The target is an NADPH-dependent FMN reductase-like domain-containing protein from Hoyosellaceae, and the sequence may cover just one domain. Its binding site spans two helices, the strand edges beside them and nearby loops.

Target sequence: MTDSLTVTRVGGMTGEILFIIGSTRPVRVGDQLADEIIRLVEGEGGPGIVVADLKEINLPLLDEPKMPALGQYTHDHTIKWSEMVVGASAVVVLTPEYNWGYPASVKNAIDYLYKEWADKPCLVISYGGGGGKHSYDQLRHVLGRVKTRLVDAPVNLVLKGEYGDDDRLRDPASVIAAHKADIVTAWEQLRSLIDAADD

Starting binder, a 117-residue nanobody: EVQLVESGGGLVQPGGSLRLSCVGSGRNFNTYLVGWYRQAPGQEPEFLARISGIGETEYADSVKGRFTISRDLAKSTVYLQMDYLKPEDTAVYYCNALRRWKNTQAWGQGTQVTVSS

Predicted structure:
Amino acid sequence: MTDSLTVTRVGGMTGEILFIIGSTRPVRVGDQLADEIIRLVEGEGGPGIVVADLKEINLPLLDEPKMPALGQYTHDHTIKWSEMVVGASAVVVLTPEYNWGYPASVKNAIDYLYKEWADKPCLVISYGGGGGKHSYDQLRHVLGRVKTRLVDAPVNLVLKGEYGDDDRLRDPASVIAAHKADIVTAWEQLRSLIDAADD
Amino acid sequence: EVQLVESGGGLVQPGGSLRLSCVGSGRNFNTYLVGWYRQAPGQEPEFLARISGIGETEYADSVKGRFTISRDLAKSTVYLQMDYLKPEDTAVYYCNALRRWKNTQAWGQGTQVTVSS
């Protein structure tokens, strides 16, 4: 029996969940929303979160010569992205709604990989004036087709009336507080998917 | 469940180097936090380093700069590179796989590292 060693409390949390900020526009609110969502869900000793900000990652439009299903990646940015997704216990995608769908940046990040998505626990969080429901539905369809394990509890953050004069949210904490029950429900379902994946 | 097999321990002179390996098996091992701990006789276990599946690392102050943790997801292996070893580093070294949310832990059998002149 190898459990005779008593392990004391370990400092700091290393990241287990990959939290993707989907928006890449120069003036955006995804970063504000991500900060407040993460603050909400980290508070009870949950898994650590690594933010994958697609604006900063700046993946070029898909430039792999072979189809992703073959797993024969050649570019460092693809290999690093693959490793981040493989190593994540779950993926969260925070997405705006642009022109009735999700952003090209999100599709591009998905399109780079294939096998890495299979059985990956995944939570989609949409936002927009009316919550970004079209973006939410379309993205879930795509992620379902690549075989992710999707949280079914919806999180659609309503932003109508929440913007300031600088096109940023005046009070992102209050937006998240207004959706706290939905976020917590979805987060607990994500936990259940992670637990089930270990079976 | 996740199972761990350690290797790479042995006898080394002060100032020398060793690389420990921890090979994991089981579904989703690549998504677990993997850490290295050590325990010398009569001492409490000591955390050394941890790496996530995503590649984030954490080090105890006592080994920062001398020990490097790394991970090869394709080989399901985590390494601890130990440089500039001192007699005080003599201990049994254990790797540990942890999923915080599920509070699931797995331990390797331990490997002896002895630093002696």

All structures and outcomes here are computed, and no binding has been measured. Numbering is sequential along each chain, rather than by an antibody scheme. Initially, the binder's CDR1 loop meets target residues 87–89 and D198, CDR2 lies near target L18, V50 and M84, and CDR3 reaches the helix carrying target R191 to D198. Each mutant is built on the incumbent, the best design so far, and compared with it.

The first mutant changes G to N at position 53 and I to G at position 54, both in CDR2. G53 grazes target E83 and G87, while I54 rests against target E16, L18, V50, M84 and A88. Predicted affinity decreases sharply, and the starting design stays. The binder can no longer be placed reliably. Losing a hydrophobic anchor may be responsible, as may crowding at 53.

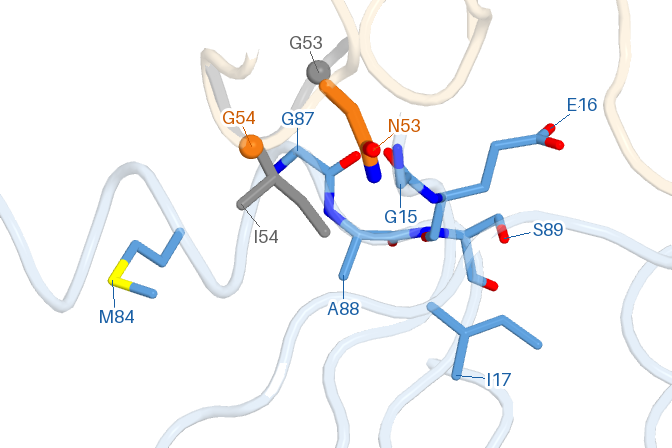
G53N and I54G overlaid on the incumbent's pose near target E16, M84 and A88, with old side chains gray, new ones orange and target residues blue. Each close-up shows one of several predicted models, with close polar atoms joined by dashes; the text goes by what most predictions agree on, which may be fewer bonds.

Next comes R to T at position 100 in CDR3, where the arginine only brushes target M13, T14 and E16. Predicted affinity increases, and this mutant becomes the incumbent. T100 lies against target E16 and hydrogen-bonds to it through both backbone and side chain, while binder W101 gains a hydrogen bond to target D195. Although some packing is lost elsewhere, a short hydroxyl side chain seems to engage E16 better than a long, flexible one.

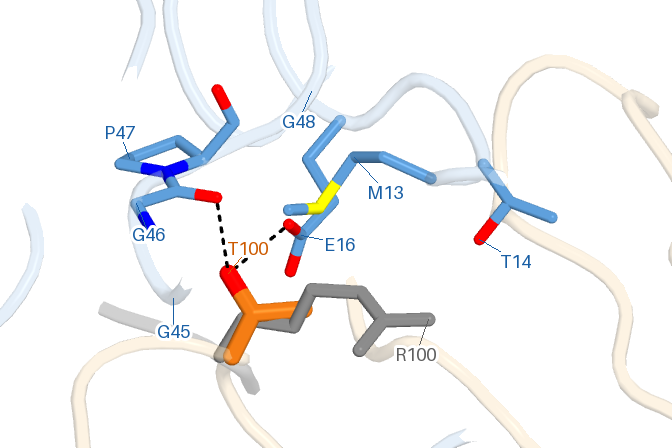
R100T beside target M13, T14 and E16.

The third mutant pairs R to L at position 50 with I to F at position 54. R50 has marginal contact with target V7, R9 and T14, and I54 now sits against target E16, I17, L18, V50 and A88. The pair is superior by the score and is carried forward. L50 only skims T14, whereas F54 keeps the isoleucine's partners and adds target G15, M84 and G87. The ring plausibly fills this largely nonpolar pocket better, though removing a positive charge near R9 may also help.

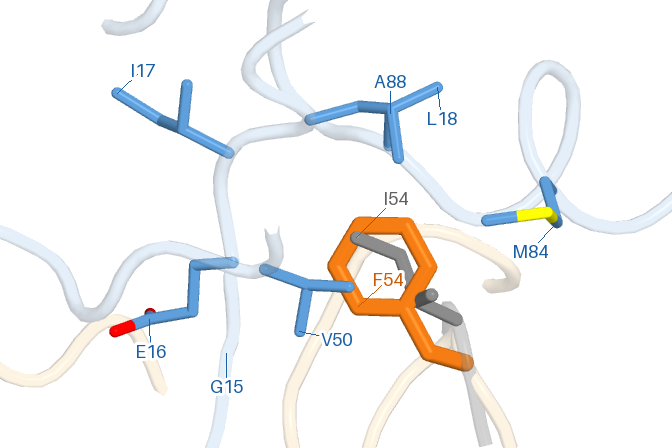
I54F among target I17, L18, V50, M84 and A88.

F to W at position 54 then enlarges the ring lying among target residues 15–18, V50, M84, G87 and A88. A large decrease in predicted affinity follows, so F54 is kept. The tryptophan hydrogen-bonds to the backbone of target M84 but loses I17. Binder E56 and T100 also lose backbone hydrogen bonds at target G15 and E16, suggesting that the extra bulk pushes neighbouring contacts apart.

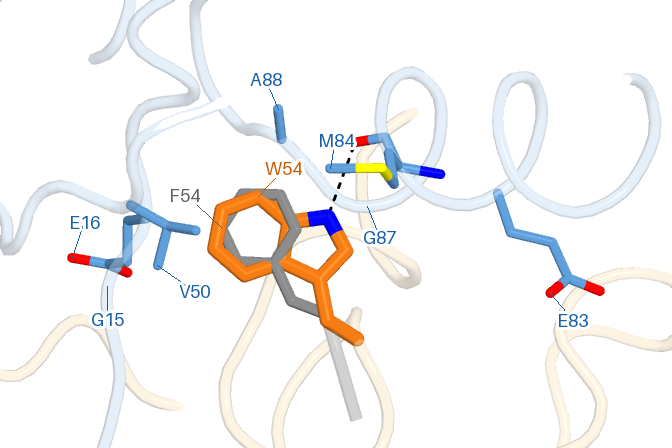
F54W with target G15, E16, V50 and M84.

The fifth mutant combines L to F at position 33 in CDR1 with L to V at position 98 in CDR3. L33 leans on target E16, which L98 just reaches. It is far inferior by the score and is dropped. F33 spreads across target M13, G15 and E16, V98 grazes target T8 and V10, and binder K102 loses its packing against target D195. The added contacts do not explain the decline, and neither substitution is isolated.

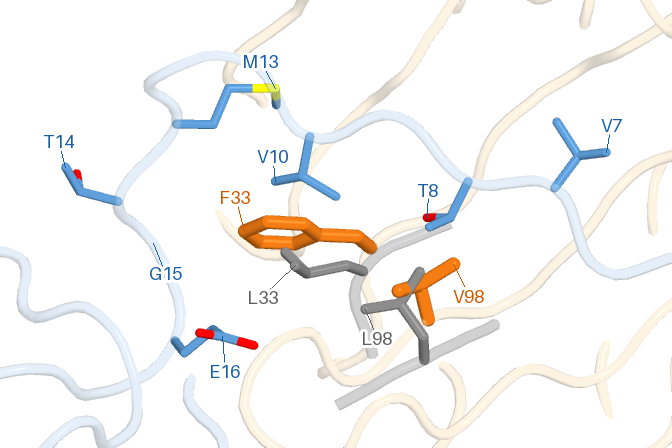
L33F and L98V near target V10, M13 and E16.

L to I at position 98 alters only the branching of a side chain at the fringe of target E16. Predicted affinity is essentially unchanged, and the incumbent stands. I98 makes the same faint contact, so the difference in shape appears to matter little here.

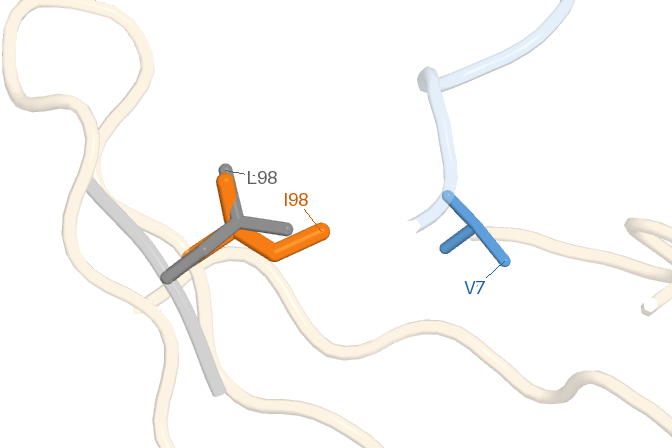
L98I with target V7.

Two aromatics enter together as L to Y at position 33 and S to F at position 52 in CDR2. L33 contacts target E16, and S52 lightly touches target T14 and G15. The mutant is much inferior by the score and is set aside. No dependable binding arrangement emerges, perhaps because there is too little room for one or both rings against this target loop.

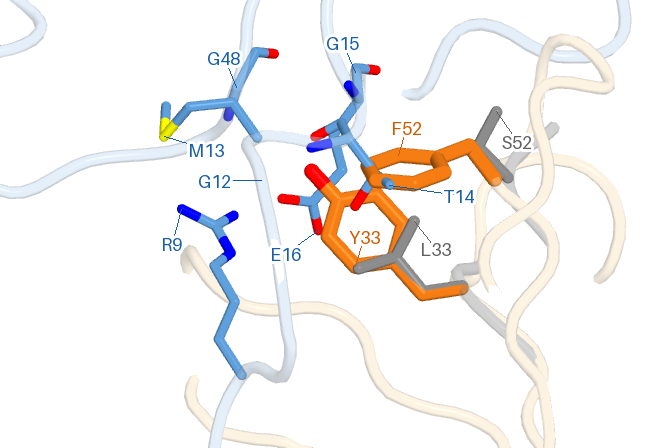
L33Y and S52F overlaid on the incumbent's pose by target T14, G15 and E16.

T to G at position 31 removes a CDR1 side chain that covers target G87, A88 and S89. Predicted affinity decreases, and the threonine is retained. G31 makes a backbone hydrogen bond to target S89, but this and a few new contacts elsewhere apparently cannot replace the lost packing. Glycine may also loosen the loop.

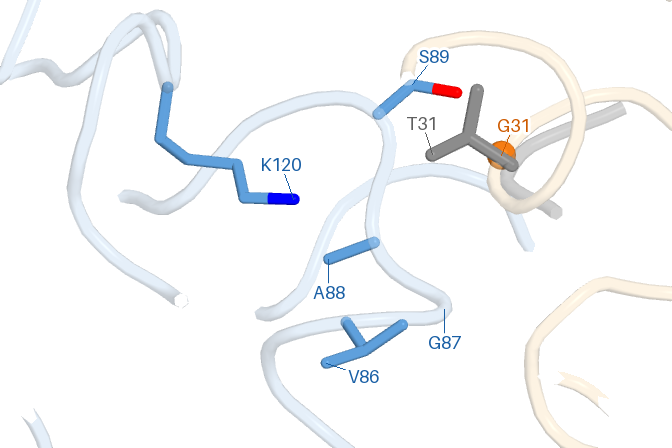
T31G next to target G87, A88 and S89.

The ninth mutant changes L to K at position 98 and N to G at position 103, both in CDR3. L98 is at the edge of target E16, and N103 has no persistent partner on the target. Predicted affinity increases, and both substitutions join the incumbent. Neither new residue adds a direct contact, but binder E56 forms a salt bridge with target R9, while framework contacts with target L5 and V7 disappear. Lysine may suit the acidic surroundings, or glycine may let the loop settle; the contacts do not decide between them.

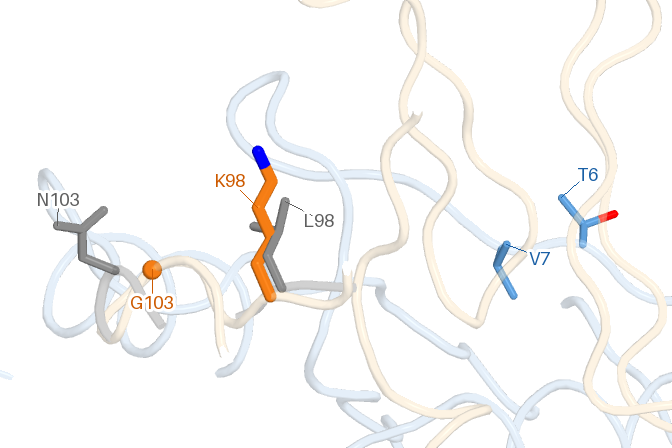
L98K and N103G with target T6 and V7.

R to L at position 99 is then combined with W to Y at position 101. In CDR3, R99 forms a salt bridge with target D198, while W101 nestles among target E16, P47, R191 and I194 and hydrogen-bonds to D195. Predicted affinity decreases greatly, leaving the incumbent in place. The complex has no well-defined geometry, plausibly because a charge pair and a broad ring are lost together.

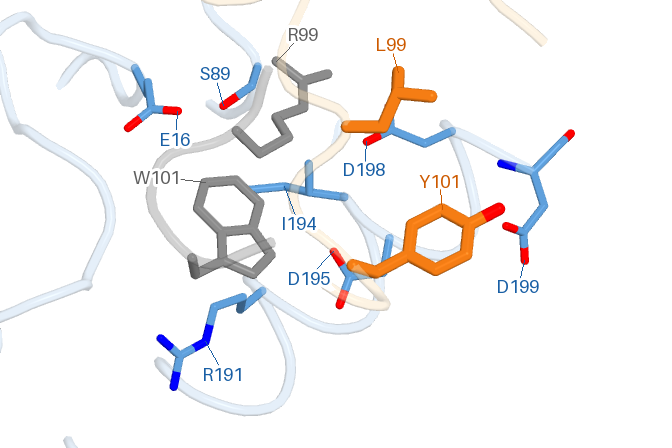
R99L and W101Y overlaid on the incumbent's pose near target I194, D195 and D198.

Another mutant couples W to Y at position 101 with K to R at position 102. W101 has the contacts just described, and K102 lies against target D195, forming salt bridges with it and D198. By the score this pair is far inferior, and it is not kept. R102 preserves both salt bridges, but the binder shifts, and Y101 meets target G46, P47 and R191 while losing E16, I194 and D195. Conserving the charge seems insufficient to hold the loop in position.

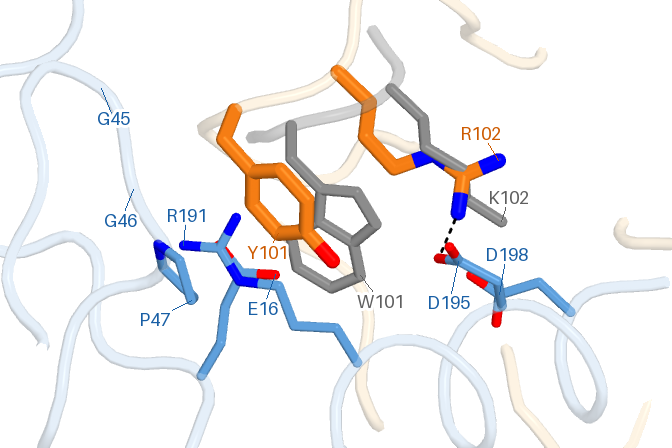
W101Y and K102R with target P47, R191, D195 and D198.

The twelfth mutant is W to Y at position 101 alone, replacing the indole between target P47 and the R191–D195 helical segment. Predicted affinity decreases, so W101 stays. Y101 hydrogen-bonds to target D195 and touches G46 and P47, but no longer packs against E16, R191 or I194. The smaller ring probably cannot span the gap. This loss is milder than in either double mutant, implying that the substitutions at 99 and 102 each add a cost alongside tyrosine.

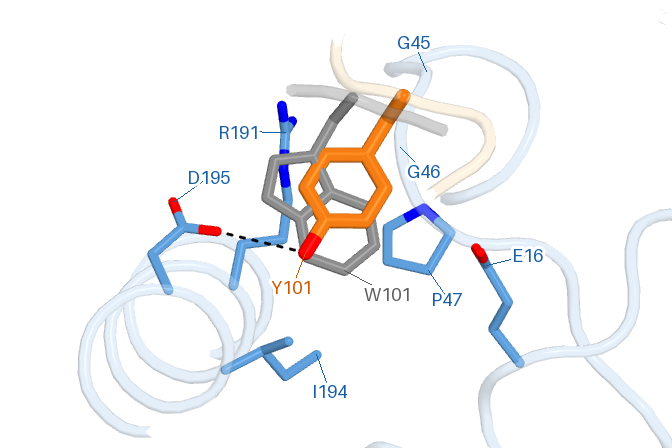
W101Y between target P47, R191 and I194.

Back in CDR2, L to R at position 50 accompanies F to L at position 54. L50 now rests on target T14, and F54 occupies its pocket. The result is a steep decrease in predicted affinity, and neither substitution is adopted. R50 finds no lasting contact, and L54 keeps target V50, M84, G87 and A88 but loses residues 15–18. Leucine appears to fill only one side of the pocket, although the restored arginine may share the blame.

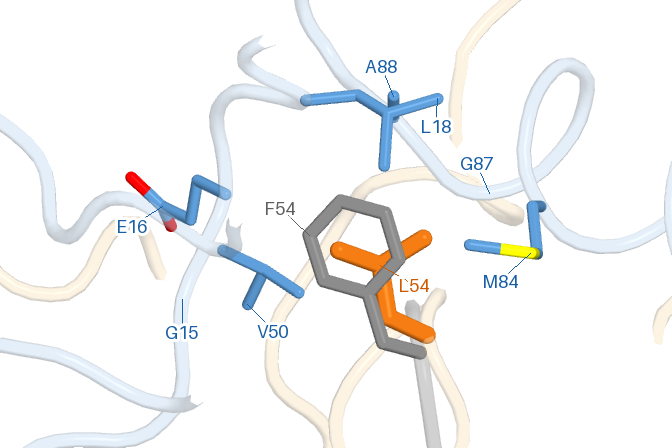
F54L among target L18, V50, M84 and A88.

In CDR1, R to Y at position 27 is paired with L to M at position 33. R27 packs against target D119 and forms a salt bridge with it, and L33 contacts target E16. This mutant is far inferior by the score and is discarded. Its placement on the target is uncertain. Loss of the charge pair is a plausible cause, but methionine's effect cannot be separated from it.

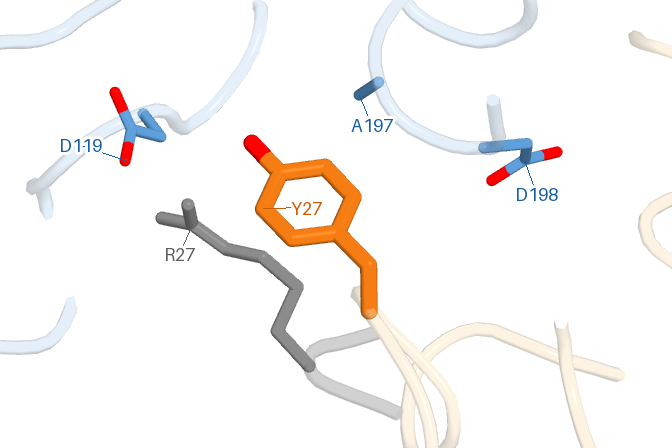
R27Y overlaid on the incumbent's pose near target D119, A197 and D198.

G to Y at position 53 comes with F to V at position 54. G53 passes close to target E83 and G87, and F54 spans the pocket from target G15 to A88. Predicted affinity decreases markedly, and the incumbent is unchanged. No trustworthy docking geometry results. Valine likely underfills the pocket, while tyrosine may crowd the turn beside it.

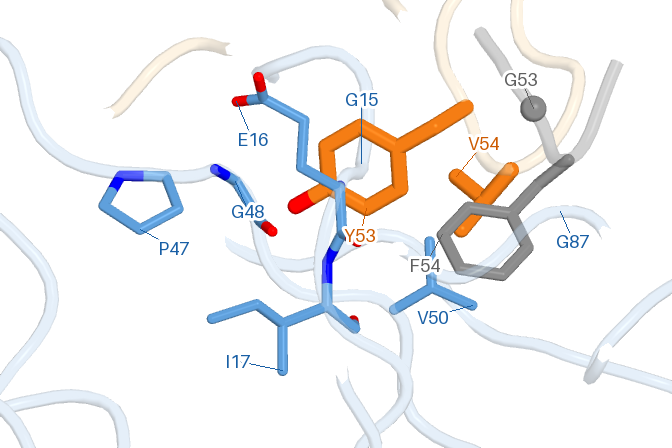
G53Y and F54V overlaid on the incumbent's pose near target E16, V50 and G87.

The best design overall is the ninth mutant, carrying R50L, I54F, L98K, R100T and N103G. It is far superior to the start by the score, and its interface is predicted with confidence.

Final sequence: EVQLVESGGGLVQPGGSLRLSCVGSGRNFNTYLVGWYRQAPGQEPEFLALISGFGETEYADSVKGRFTISRDLAKSTVYLQMDYLKPEDTAVYYCNAKRTWKGTQAWGQGTQVTVSS

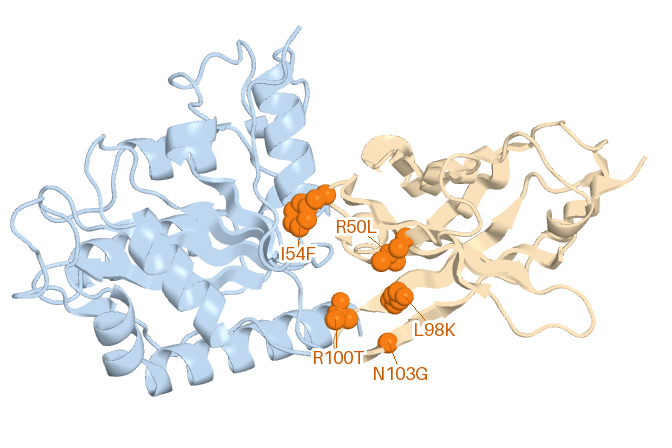
The whole final complex, with the target pale blue, the binder pale orange and side chains that differ from the start as orange spheres.

Against this target, the predictions favor two aromatic anchors of particular sizes: phenylalanine at binder position 54, in the pocket around target L18, V50, M84 and A88, and tryptophan at 101, bridging target P47 and the helix at R191 and I194. They also favor threonine at 100 to hydrogen-bond with target E16, and threonine at 31 to cover target residues 87–89. Charge pairs line the interface, with binder R99 and K102 facing target D198 and D195, binder R27 facing target D119, and binder E56 facing target R9, though none is tested alone. L50, K98 and G103 are supported only as parts of paired substitutions.

The predictions argue against tryptophan at 54, tyrosine at 101 and glycine at 31. With less certainty, because the substitutions come in pairs, they also discourage smaller side chains at 54, added bulk at 33, 52 or 53, and removal of the positive charges that meet the target's aspartates.